Q: What is the target, and what is the starting minibinder?

Target: MNFEEFSKLIAEKKRSNPIWFQLEGDAPSSKEEIYQLEANIDAQLPDEYRQFVTKFGSGYFAFSAVYSPNPDSNFPLEKTNFNNQGIRKNYIIFSENGSGDHYGFQVSEKKCSSGVFFWDHELEEWHRTEYSNLFAFLASTALNNNE

Starting binder: MKELTKKELRKAQFIKDIFARLYARGNVTITDELEYDKEKDRWVLIVTVEYENGEEEEYSFYL

A: The target is an SMI1/KNR4 family protein from Gammaproteobacteria, possibly a single domain of it. Every structure and outcome here is computed, with no laboratory measurement behind it.

Q: What is the site like?

A: Largely made of loops, it includes the target's hydrophobic Trp20, Leu23 and Phe63 and acidic Asp101, Asp120, Glu122 and Glu130. Below, substituted residues are the binder's, and the partners they touch are the target's.

Q: What does tyrosine 59 to phenylalanine do, in the binder's third strand?

A: Tyr59 has no assignable contacts, because the starting design cannot be placed reliably. The calculation favors this variant, making it the incumbent, the best design so far. Phe59 rests against Trp20, perhaps more comfortably without the hydroxyl.

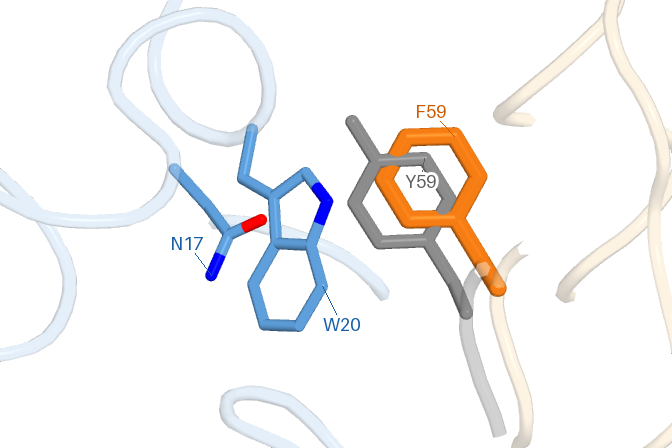
Tyrosine 59 to phenylalanine near target Asn17 and Trp20, with the old side chain gray, the new one orange and target residues blue. The close-ups each come from a single predicted structure, whose polar contacts are dashed; the text goes by what most predictions agree on, which may be fewer bonds.

Q: And phenylalanine 14 to tyrosine, in the first helix?

A: Phe14 lies against Phe63, Ser64, Asn97 and Gly98. The modelled interface is about as good as before, so the incumbent stays. Tyr14 keeps only Asn97 and Gly98, and binder Leu22 leaves Gln22, losses with little apparent cost here.

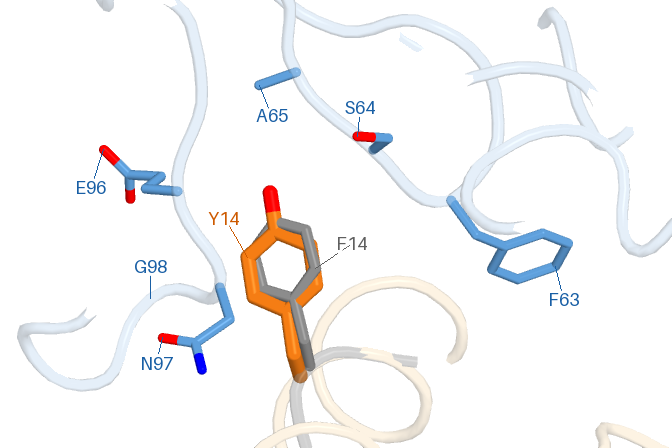
Phenylalanine 14 to tyrosine, with target Phe63, Ser64, Asn97 and Gly98.

Q: What about lysine 7 to arginine, in the same helix?

A: Lys7 touches Phe118. The variant is predicted to bind more tightly and becomes the incumbent. Arg7 keeps that contact and adds a salt bridge to Glu130, probably helped by its longer reach and broad charged tip.

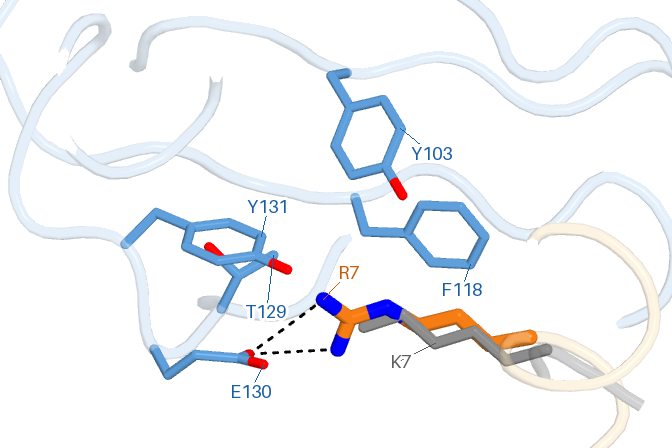
Lysine 7 to arginine, with target Phe118 and Glu130.

Q: Suppose arginine 7 to glutamate comes with isoleucine 18 to arginine?

A: Arg7 meets Phe118 and Glu130, while Ile18, further along the helix, nestles against Leu23, Tyr60 and Phe63. The calculation strongly disfavors the pair, and no reliable binding arrangement emerges. Glu7 could repel Glu130, and Arg18 would bring charge into a hydrophobic patch; either might be responsible.

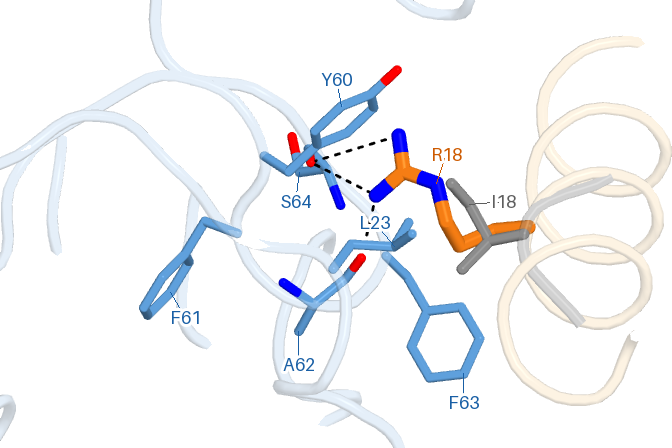
Isoleucine 18 to arginine, with target Leu23, Tyr60 and Phe63.

Q: How about arginine 10 to lysine with phenylalanine 59 to isoleucine?

A: Helical Arg10 touches Ser99 and forms salt bridges with Asp101, Asp120 and Glu122; Phe59 touches Trp20. The modelled interface deteriorates sharply. Lys10 retains only Ser99 and Asp101, Ile59 merely grazes Trp20, and binder Ile18 loses Leu23 and Tyr60. The missing bridges are a plausible cause, though the substitutions are not separated here.

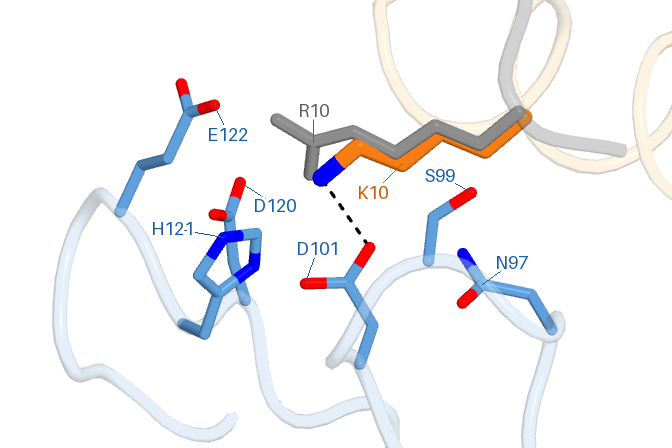
Arginine 10 to lysine, with target Asp101, Asp120 and Glu122.

Q: What does phenylalanine 14 to tyrosine do now that Arg7 is present?

A: Phe14 again contacts Phe63, Ser64, Asn97 and Gly98. This time, predicted binding is much weaker. Tyr14 keeps all but Phe63, yet that contact also disappears in the earlier, neutral variant, so contacts alone do not explain the difference.

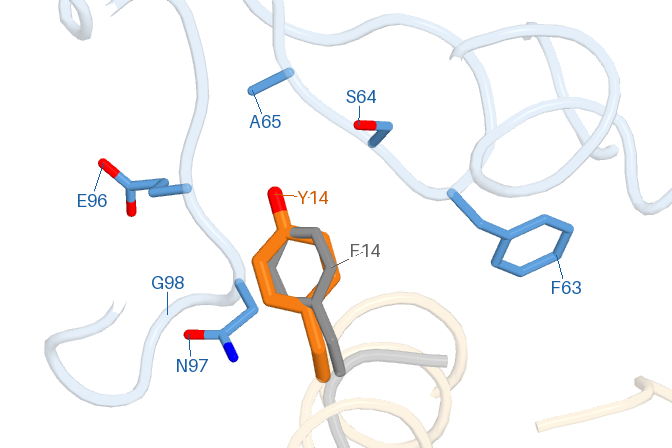
Phenylalanine 14 to tyrosine, beside target Phe63, Ser64, Asn97 and Gly98.

Q: And phenylalanine 19 to arginine?

A: Phe19 leans from the helix onto Phe63. The substitution is heavily disfavored by the calculation, leaving the binder's placement uncertain. A charged side chain probably suits this nonpolar contact poorly.

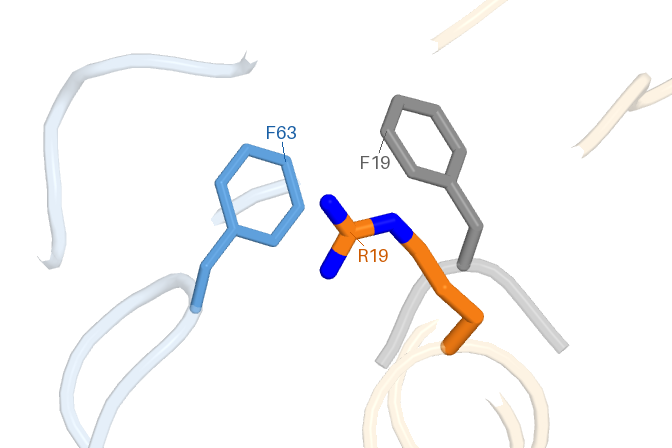
Phenylalanine 19 to arginine, with target Phe63.

Q: What happens with leucine 22 to histidine?

A: Leu22, late in the helix, sits among Ile19, Trp20, Leu23 and Phe63. The variant is predicted to bind far more weakly. His22 hydrogen-bonds to the backbone of Ile19, Trp20 and Ala62, but binder Phe14 loses Phe63, and binder Ile18 loses Leu23 and Tyr60. The polar bonds apparently fail to repay the disturbed packing.

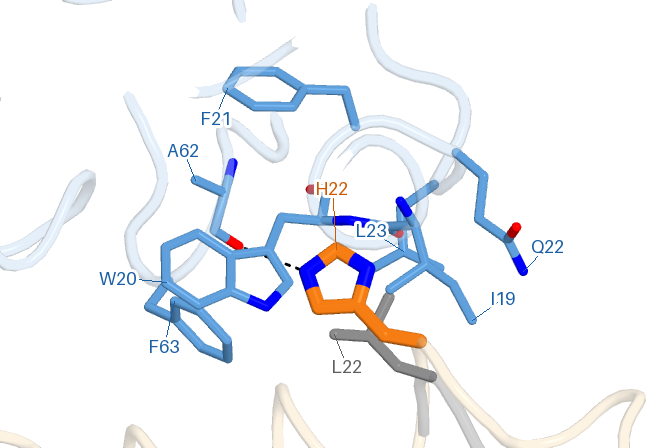
Leucine 22 to histidine, with target Ile19, Trp20, Leu23, Ala62 and Phe63.

Q: How does phenylalanine 59 to serine fare alongside serine 60 to arginine?

A: In the strand, Phe59 touches Trp20, and the backbone of Ser60 hydrogen-bonds to Asn144. The modelled interface improves, and both substitutions enter the incumbent. Ser59 has no lasting partner and Arg60 simply keeps the backbone bond, so the contacts leave the gain unexplained. A ring at 59 appears dispensable.

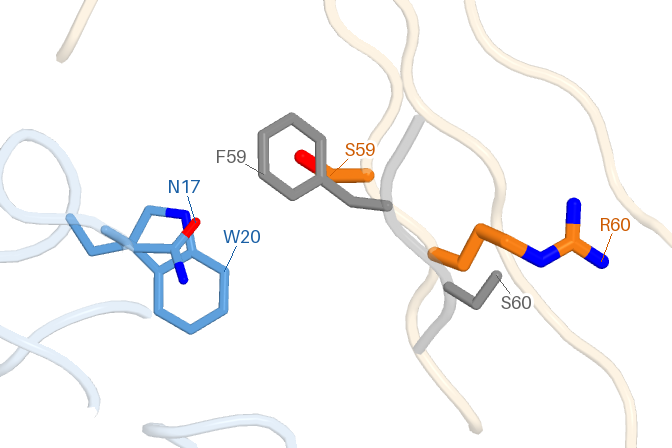
Phenylalanine 59 to serine and serine 60 to arginine, with target Asn17 and Trp20.

Q: What about arginine 10 to lysine alone?

A: Arg10 bridges Asp101, Asp120 and Glu122. The calculation disfavors the substitution. Lys10 bridges only Asp101, and binder Leu22 loses Trp20. Charge alone seems insufficient: arginine's guanidinium group can engage several carboxylates more readily than lysine's amine.

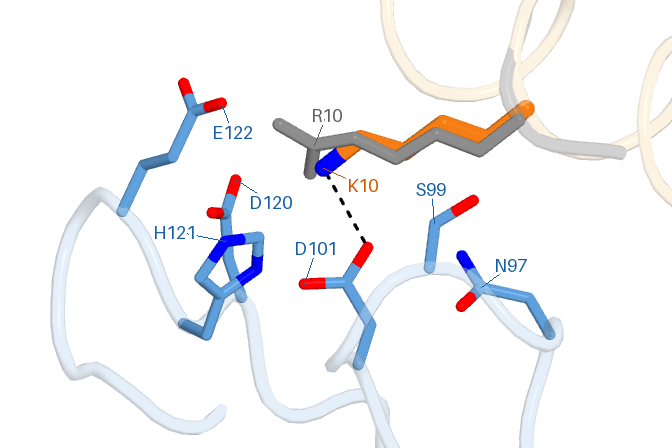
Arginine 10 to lysine, beside target Asp101, Asp120 and Glu122.

Q: And phenylalanine 14 to alanine?

A: Phe14 spans Phe63, Ser64, Asn97 and Gly98. Predicted binding weakens greatly. Ala14 only brushes Asn97 and Ser99. Binder Arg10 gains a backbone hydrogen bond with Ser99 and contact with His121, but binder Arg7 loses Glu130, Lys11 loses Thr141 and Ile18 loses Tyr60. Removing the ring probably leaves a gap that unsettles the helix.

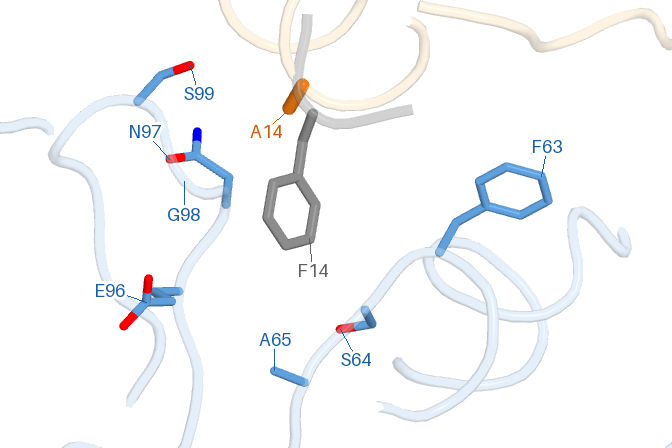
Phenylalanine 14 to alanine, with target Phe63, Ser64, Asn97, Gly98 and Ser99.

Q: What follows from arginine 7 to lysine plus arginine 60 to serine?

A: Arg7 engages Phe118 and Glu130, and Arg60 bonds to Asn144 through its backbone. The modelled interface deteriorates. Lys7 keeps Phe118 without the salt bridge, and Ser60 keeps the backbone bond. Binder Arg10 gains His121, while Lys11 loses Thr141. This fits the earlier preference for Arg7, although position 60 may contribute.

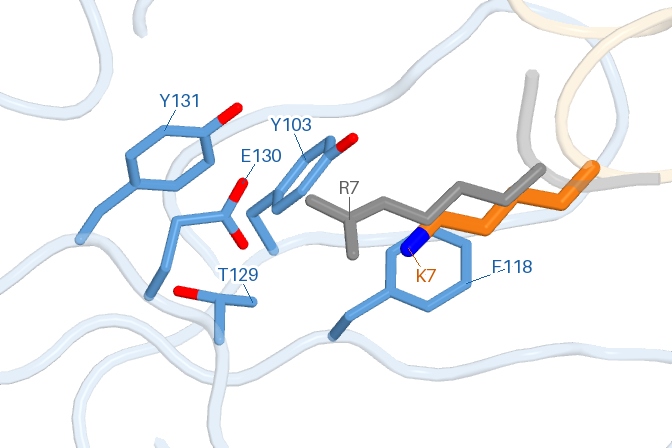
Arginine 7 to lysine, with target Phe118 and Glu130.

Q: How about arginine 21 to lysine with leucine 22 to lysine?

A: Helical Arg21 lies against Leu23 and Tyr60, hydrogen-bonding to the latter; Leu22 touches Trp20, Gln22, Leu23 and Phe63. The calculation strongly disfavors the variant and finds no dependable placement. Charge in the hydrophobic patch is a likely problem, but losing Arg21 could also matter.

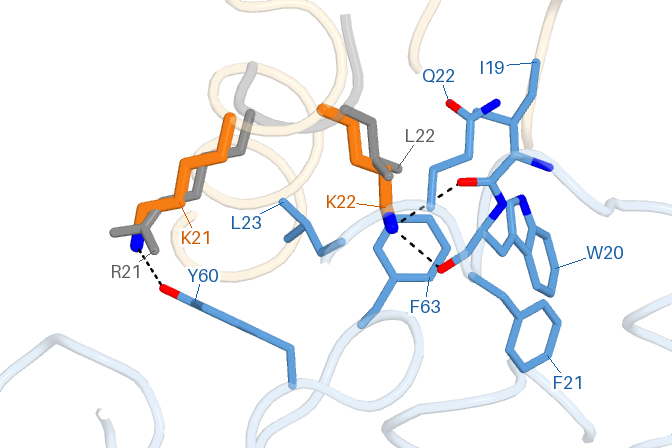
Arginine 21 to lysine and leucine 22 to lysine, with target Trp20, Leu23, Tyr60 and Phe63.

Q: And phenylalanine 14 to tyrosine with Ser59 and Arg60 present?

A: Phe14 still meets Phe63, Ser64, Asn97 and Gly98. The variant is predicted to bind more weakly, and Tyr14 again lacks Phe63. The hydroxyl may shift the ring, at a cost ranging from negligible to large depending on the surrounding design.

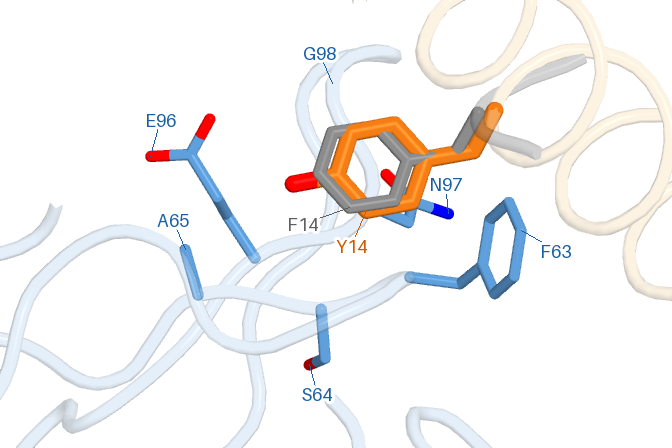
Phenylalanine 14 to tyrosine, near target Phe63, Ser64, Asn97 and Gly98.

Q: What does isoleucine 15 to valine do?

A: Ile15, in the helix, touches Phe63. Predicted binding is essentially unchanged, and the incumbent keeps isoleucine. Val15 still reaches Phe63, suggesting that the extra carbon matters little.

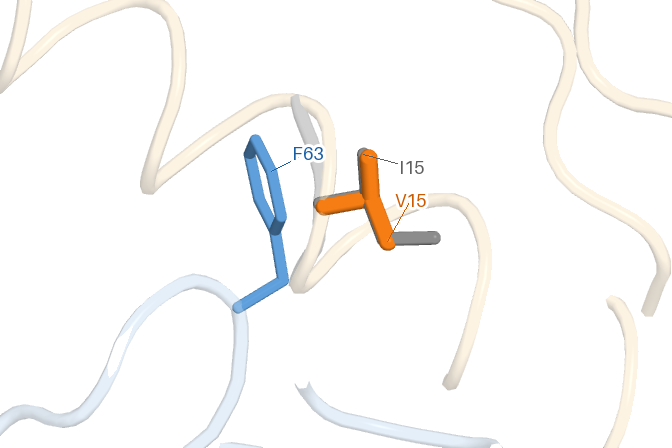
Isoleucine 15 to valine, with target Phe63.

Q: And phenylalanine 19 to leucine with leucine 22 to isoleucine?

A: Phe19 contacts Phe63, while Leu22 contacts Trp20, Gln22, Leu23 and Phe63. The calculation favors the pair, which joins the incumbent. Leu19 keeps Phe63, and Ile22 trades Phe63 for Ile19. Both remain hydrophobic and may fit the patch better, though neither can be credited alone.

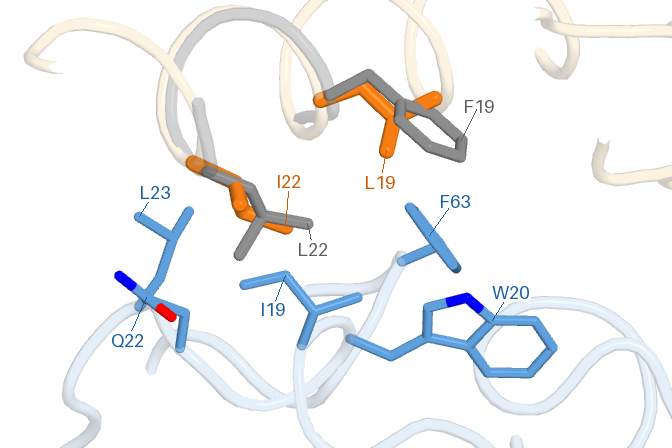
Phenylalanine 19 to leucine and leucine 22 to isoleucine, with target Ile19, Trp20, Gln22, Leu23 and Phe63.

Q: What about arginine 7 to serine with tyrosine 62 to methionine?

A: Arg7 touches Phe118 and Thr129 and bridges Glu130. Tyr62, in the strand, touches Asn146 and makes a backbone hydrogen bond to Asn144. The modelled interface deteriorates. Met62 preserves both contacts, whereas Ser7 keeps only Phe118. Binder Arg10 gains His121, and Lys6 loses packing against Glu122. The lost Glu130 bridge is a likely, though unisolated, cause.

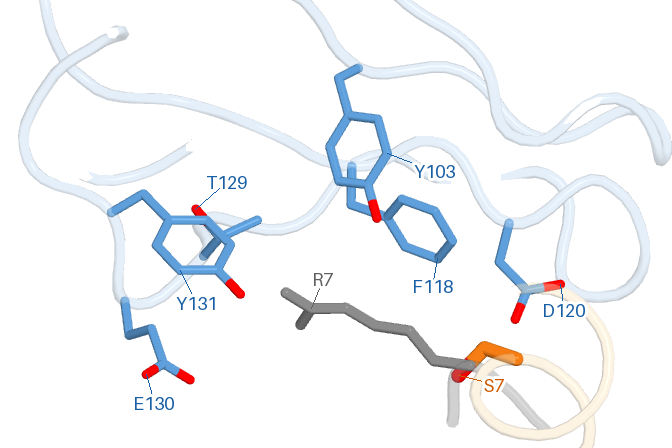
Arginine 7 to serine, with target Phe118, Thr129 and Glu130.

Q: Which design is best overall?

A: The incumbent carrying Arg7, Leu19, Ile22, Ser59 and Arg60. Its interface is confidently modelled, and the calculation favors it far above the start.

Final binder: MKELTKRELRKAQFIKDILARIYARGNVTITDELEYDKEKDRWVLIVTVEYENGEEEESRFYL

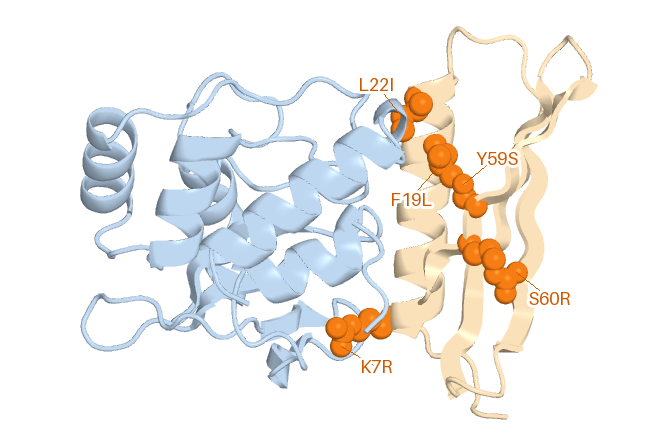
The final complex, with the target pale blue, the binder pale orange and side chains that differ from the start as orange spheres.

Q: What does this target want from a binder?

A: The predictions favor a helix that is positively charged at one end and hydrophobic further along. Arginine is preferred at binder position 7, facing target Glu130, and at 10, facing Asp101, Asp120 and Glu122. Binder Lys6 adds a salt bridge to Glu122.

They also favor phenylalanine at 14 and nonpolar side chains at 15, 18, 19 and 22, covering the target's patch from Phe63 to Trp20 and Leu23, with binder Arg21 bonding to Tyr60 alongside. In the strand, binder positions 60 and 62 hold Asn144 through their backbones, and binder Phe61 touches Trp20 and Phe63.

The predictions argue against replacing arginine at 7 or 10, even with lysine, against shrinking or hydroxylating Phe14, and against putting charged or polar side chains into the hydrophobic patch, even when they offer new hydrogen bonds.